Scientist: The target is 50S ribosomal protein L29 from the Microgenomates group: MLNSEKLKELKNKLKIYEEKLAKEMIGYGGVRHESAASEIKHDKVMVLRAMVFGLKEEIQKLEKNNS

The starting nanobody is: QLQLQESGPGLVKPSETLSLTCTVSGGSISNSNYNWGWIRQPPGKGLEWIGHIMYFGTTVYNPSLENRVTISVDTSKNQFSLKLSSVTAADTAVYYCARIRWDLLPPFEIDEDYRGQGTLVTVSS

Numbering each chain sequentially, where do they meet?

Colleague: On the target's helices. The binder's CDR2 lies against target L10, A50, G54, L55 and E58, while CDR3 reaches target K13, I16, Y17, K20 and a patch around V47. Every structure and verdict here reflects a computed prediction, with no laboratory measurement behind it.

Scientist: Call the running best the template. How does the candidate Y61D/W102S compare?

Colleague: It is computed to be neutral, so the template stays. In CDR3, S102 keeps a backbone hydrogen bond to target Y17 but loses tryptophan's packing against K13, I16 and Y17. Binder D61 only grazes target M46. The pose shifts, and new contacts elsewhere may compensate.

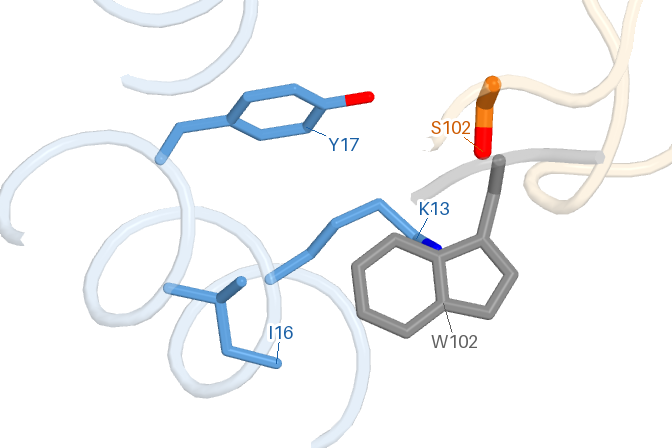
W102S, with the old side chain gray, the new one orange, and target K13, I16 and Y17 blue. The close-ups each come from a single predicted structure, whose polar contacts are dashed; the description keeps to bonds found in a majority of the models.

Scientist: What about T58G/D103T?

Colleague: That is computed to be strongly unfavorable. In the template, T58 rests against target G54 and D103 makes a backbone hydrogen bond to target K20. The candidate has no reliable pose, leaving the cause unclear.

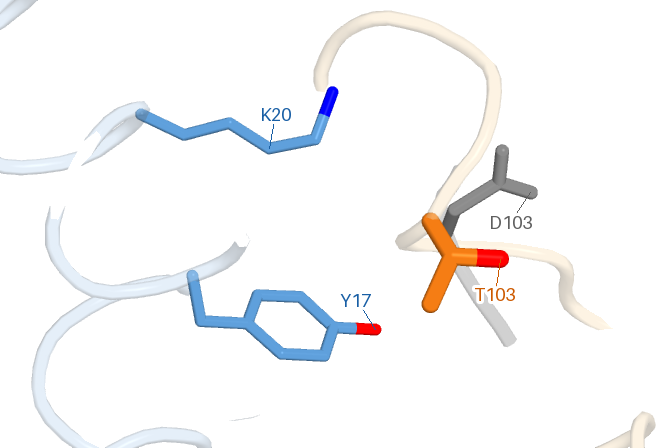
D103T overlaid on the template's pose, beside target Y17 and K20.

Scientist: And Y55N/F56K, in CDR2?

Colleague: Strongly unfavorable in the prediction, with no dependable placement. Binder Y55 hardly engages the target, whereas F56 covers target L10, L55 and E58. Putting a charge against those leucines may be costly, though neither swap is isolated.

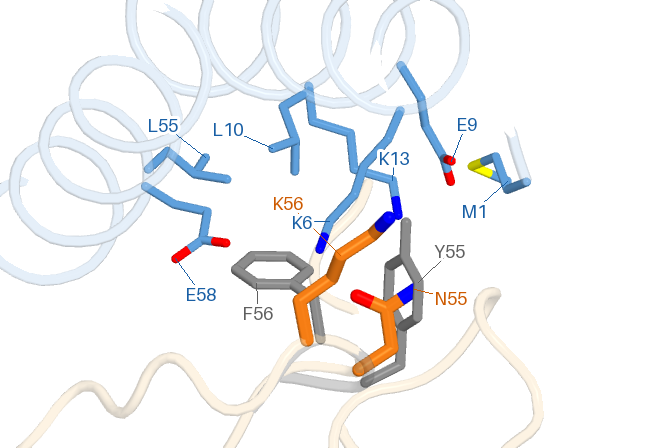
Y55N/F56K overlaid on the template's pose, near target K6, L10, L55 and E58.

Scientist: How does S32G/W102L fare?

Colleague: It is computed to be unfavorable. Binder S32 in CDR1 and W102 both meet target K13 in the template. Smaller side chains might support that region less well, but the new pose is too uncertain to tell.

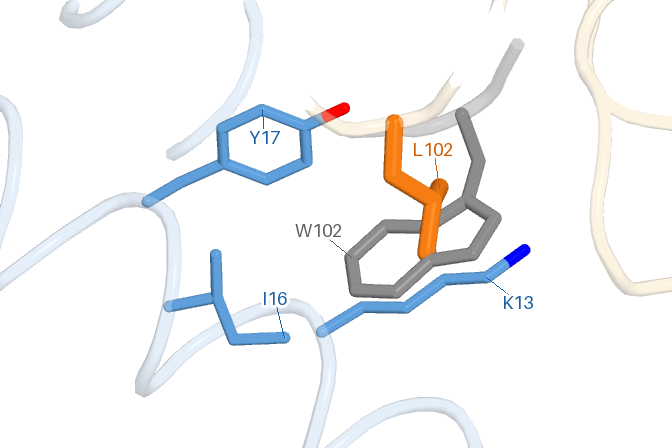
W102L beside target K13, I16 and Y17.

Scientist: What does S32T/Y55F do?

Colleague: The computed effect is neutral. T32 trades the backbone bond to target K13 for a hydrogen bond to E9 and contact with K6 and L10. F55 also leans on target K6, but binder F56 and L105 each lose some packing, perhaps cancelling the gains.

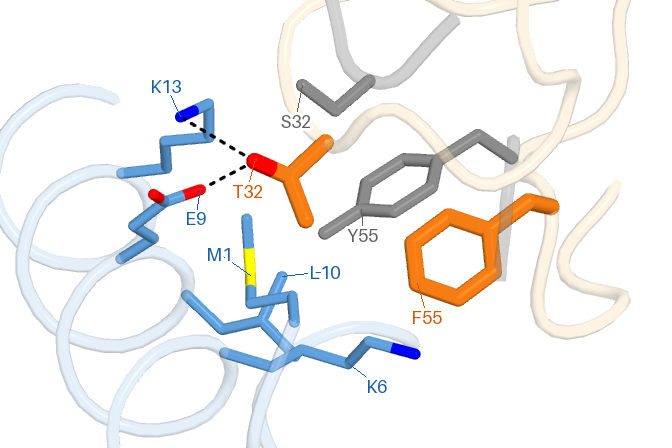
S32T/Y55F with target K6, E9, L10 and K13.

Scientist: And F56R/L104W?

Colleague: The prediction is about level, so the start remains the template. The pose is different, however. R56 leaves the leucine patch for a salt bridge with target E39, while W104 lies on target M46 and A50, where leucine only brushes M51. Similar verdicts can hide different interfaces.

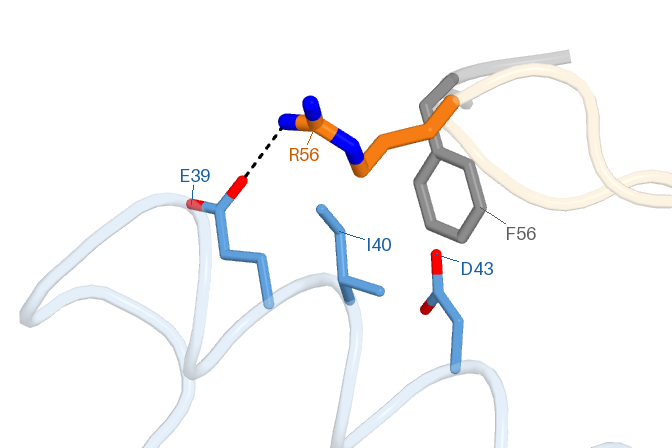
F56R near target E39, I40 and D43, with the old binder overlaid on the new pose.

Scientist: What about S32Q/F56L?

Colleague: This candidate is computed to be favorable and becomes the template. The longer Q32 keeps the backbone bond to target K13, hydrogen bonds to E9 and reaches M1. L56 nestles against target E58 and L62, with backbone bonds to E58 and K61. Binder M54 and T58 also gain contact with E58, suggesting that CDR2 seats better, though the swaps share the credit.

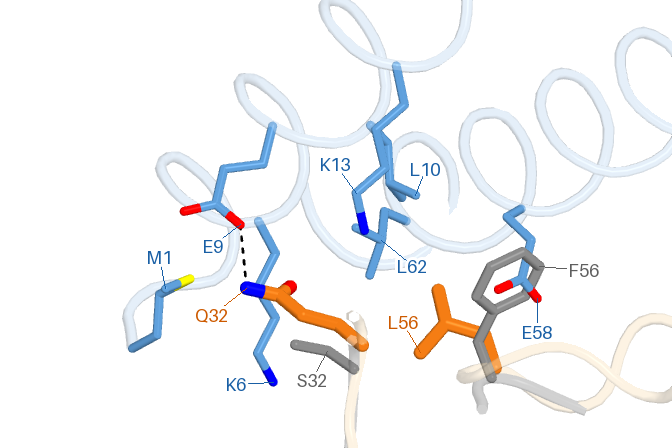
S32Q/F56L near target M1, E9, K13, E58 and L62, with the old binder overlaid on the new pose.

Scientist: How does L56H/W102F compare?

Colleague: It is computed to be strongly unfavorable, and cannot be placed reliably. Polar histidine may suit target L62 less than leucine does, while phenylalanine offers target I16 and Y17 a smaller ring. Either could matter.

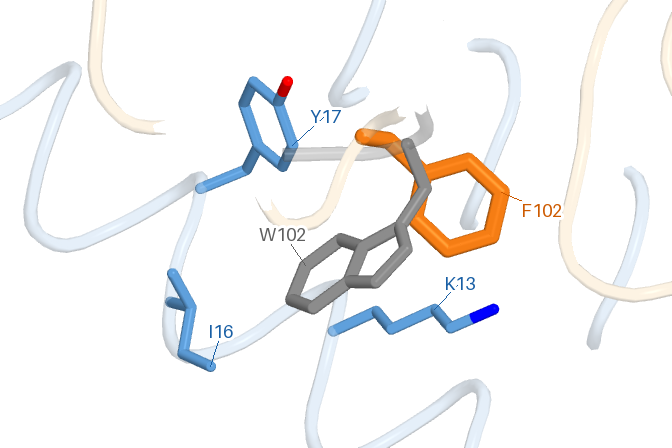
W102F overlaid on the template's pose, beside target K13, I16 and Y17.

Scientist: And L56D/G57H?

Colleague: Again the computed result is strongly unfavorable, without a trustworthy pose. Aspartate replaces leucine's nonpolar surface with negative charge near target E58. Binder G57 only skims target E58 and K61, but histidine there might crowd the loop.

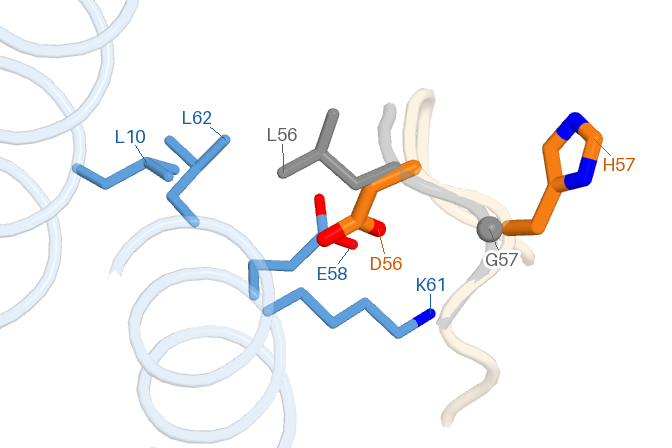
L56D/G57H overlaid on the template's pose, near target E58, K61 and L62.

Scientist: What happens with W102E/L105M, in CDR3?

Colleague: The pair is computed to be favorable and is carried forward. The pose shifts. E102 gives up the aromatic packing for a salt bridge to target K6 and a backbone bond to K13, despite the like charge of E9 nearby. Position 105 moves from target K44, V47 and L48 to I16, Y17 and K20, plausibly taking over tryptophan's nonpolar role.

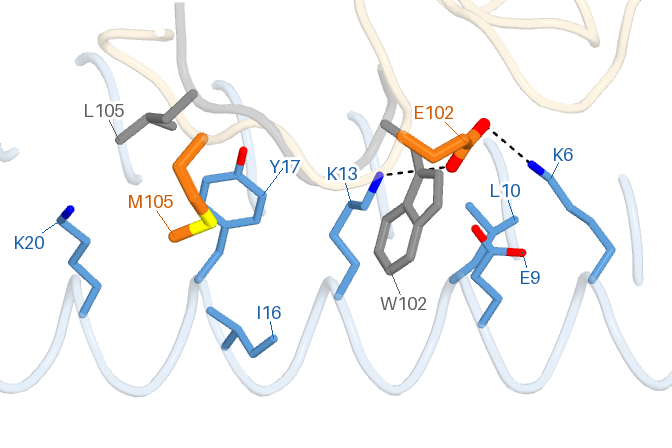
W102E/L105M near target K6, K13, I16 and Y17, with the old binder overlaid on the new pose.

Scientist: What about Y55G/T58N?

Colleague: Strongly unfavorable, by computation. G55 retains the backbone bond to target E58. N58 still engages target E57 and E58 but lacks threonine's contact with G54 and hydrogen bond to K61. These modest changes do not fully explain so large a drop.

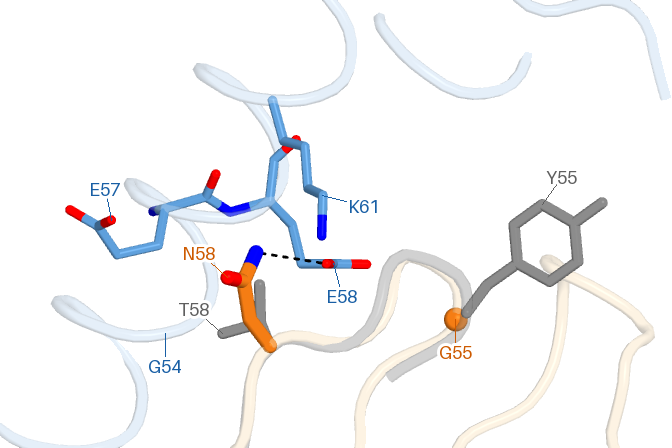
Y55G/T58N with target G54, E57, E58 and K61.

Scientist: And L56K/E102R?

Colleague: That is computed to be strongly unfavorable, with no settled pose. Arginine reverses the charge facing target K6, and lysine replaces the leucine lying against target L62. Repulsion and lost packing are both plausible.

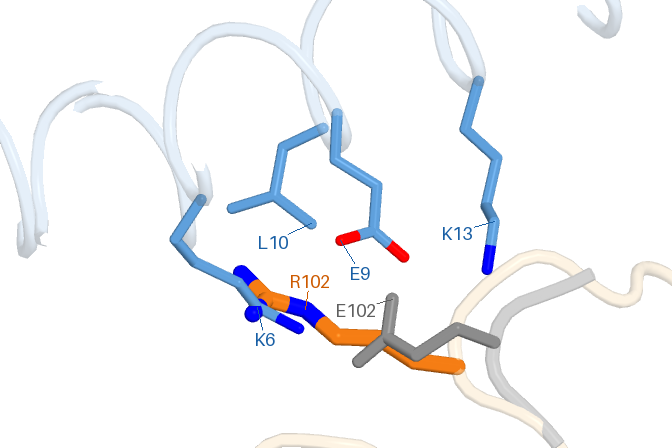
E102R overlaid on the template's pose, near target K6, E9 and K13.

Scientist: How does Q32I/M105L fare?

Colleague: It comes out neutral and is not kept. I32 exchanges contact with target M1 for packing against N3 and K6, retaining the backbone bond to K6. L105 only grazes target Y17, where methionine covers I16, Y17 and K20. Gains and losses may balance.

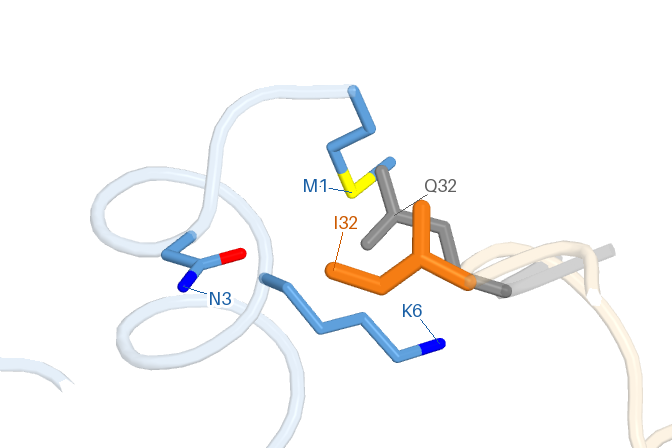
Q32I beside target M1, N3 and K6.

Scientist: What does E102W/L104Q do?

Colleague: Little change is computed, so the template holds. W102 loses the salt bridge to target K6 but rests against E9, and position 104 moves its backbone bond from target Y17 to K13. In this combination, the salt bridge appears dispensable.

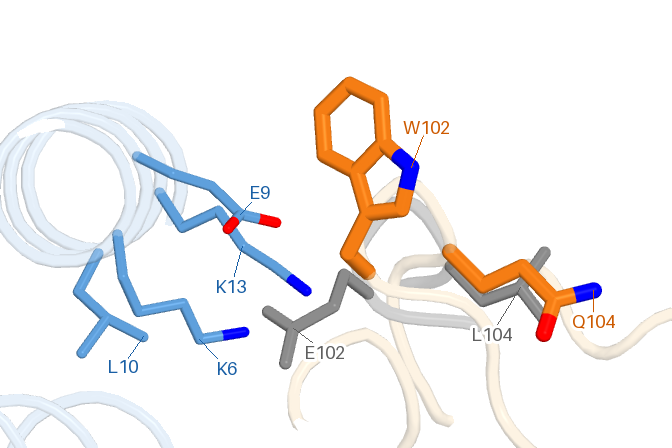
E102W/L104Q with target K6, E9 and K13.

Scientist: And Y55N/Y61W?

Colleague: This too is computed to be neutral and is set aside. N55 keeps the backbone bond to target E58 and adds a hydrogen bond to K6. W61, like tyrosine, scarcely reaches target A50, so its extra bulk seems unused.

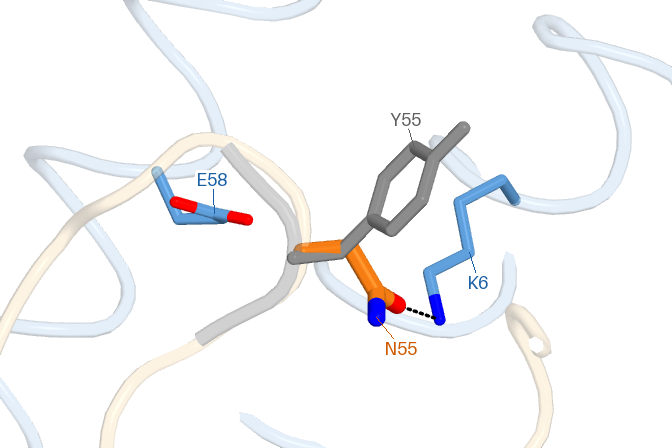
Y55N with target K6 and E58.

Scientist: What about T58D/L104M?

Colleague: The prediction is strongly unfavorable, with no credible pose. Binder T58 sits against target E57 and E58, where aspartate could lose threonine's fit and be repelled. L104 bonds to target Y17 through the backbone, which methionine could preserve, but its share is unknown.

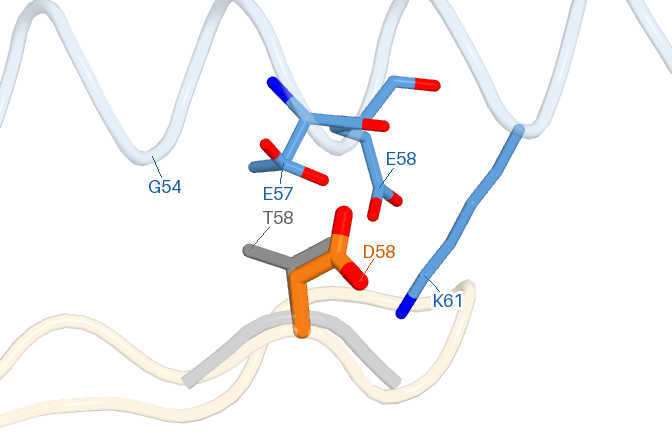
T58D overlaid on the template's pose, near target G54, E57, E58 and K61.

Scientist: How does L104Q/M105L compare?

Colleague: It is computed to be favorable and becomes the template. Q104 shifts the backbone bond from target Y17 to K13. L105 covers target K13, I16 and Y17, leaving K20, and binder F108 joins it on Y17. Each swap also appears in a neutral candidate, so their value seems to depend on their partners.

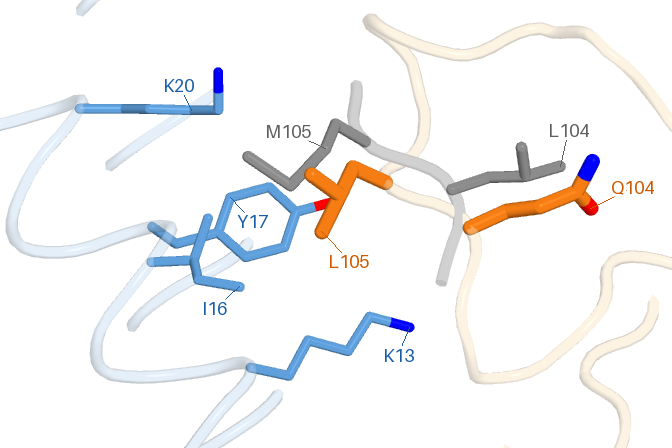
L104Q/M105L with target K13, I16, Y17 and K20.

Scientist: And Q32W/L56G?

Colleague: That candidate is computed to be strongly unfavorable. The pose shifts, and W32 loses the backbone bond to target K6, merely brushing K13. G56 bonds to target K6 instead of E58 and K61, and leucine's packing disappears. Binder Y55 and T58 also lose hydrogen bonds to E58, suggesting that CDR2 is unseated.

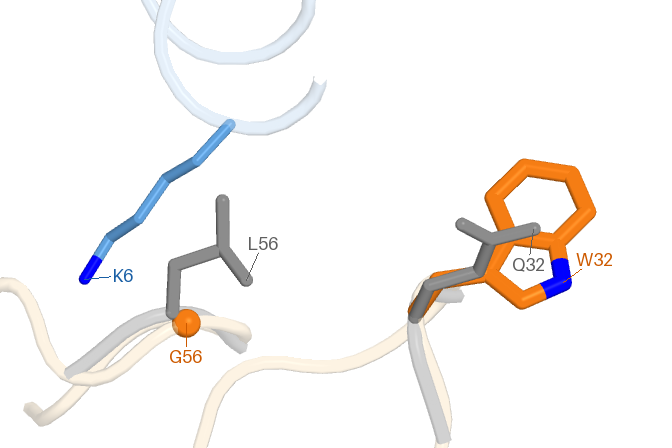
Q32W/L56G near target K6, with the old binder overlaid on the new pose.

Scientist: Which design is best overall?

Colleague: The one carrying S32Q/F56L/W102E/L104Q, with leucine restored at 105. It is computed to be far more favorable than the start, with a confidently predicted interface: QLQLQESGPGLVKPSETLSLTCTVSGGSISNQNYNWGWIRQPPGKGLEWIGHIMYLGTTVYNPSLENRVTISVDTSKNQFSLKLSSVTAADTAVYYCARIREDQLPPFEIDEDYRGQGTLVTVSS

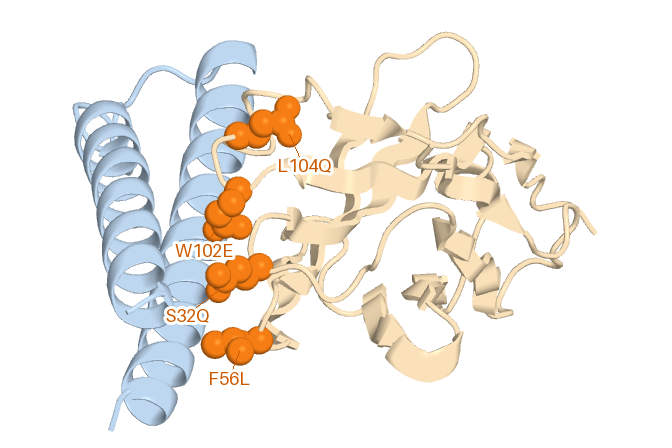
The final complex, with the target pale blue, the binder pale orange and side chains differing from the start as orange spheres.

Scientist: So what does this target want from a binder?

Colleague: The predictions favor a CDR2 seated around target E58, with leucine at 56 against K61 and L62, and threonine at 58 both packing and hydrogen bonding. In CDR3 they favor glutamate at 102 between target K6 and K13, although tryptophan can serve, and Q104 alongside nonpolar L105 and F108, which cover target Y17. Binder Q32 adds a backbone bond to target K6, while binder W49, V60 and P63 cover the nonpolar patch of target M46, V47, A50 and M51.

Binder positions 32 and 61 tolerate some variety. The predictions discourage replacing L56 with a charged residue, histidine or glycine, replacing T58 with glycine, asparagine or aspartate, and putting arginine at 102. Because the swaps come in pairs, each of these preferences remains an inference.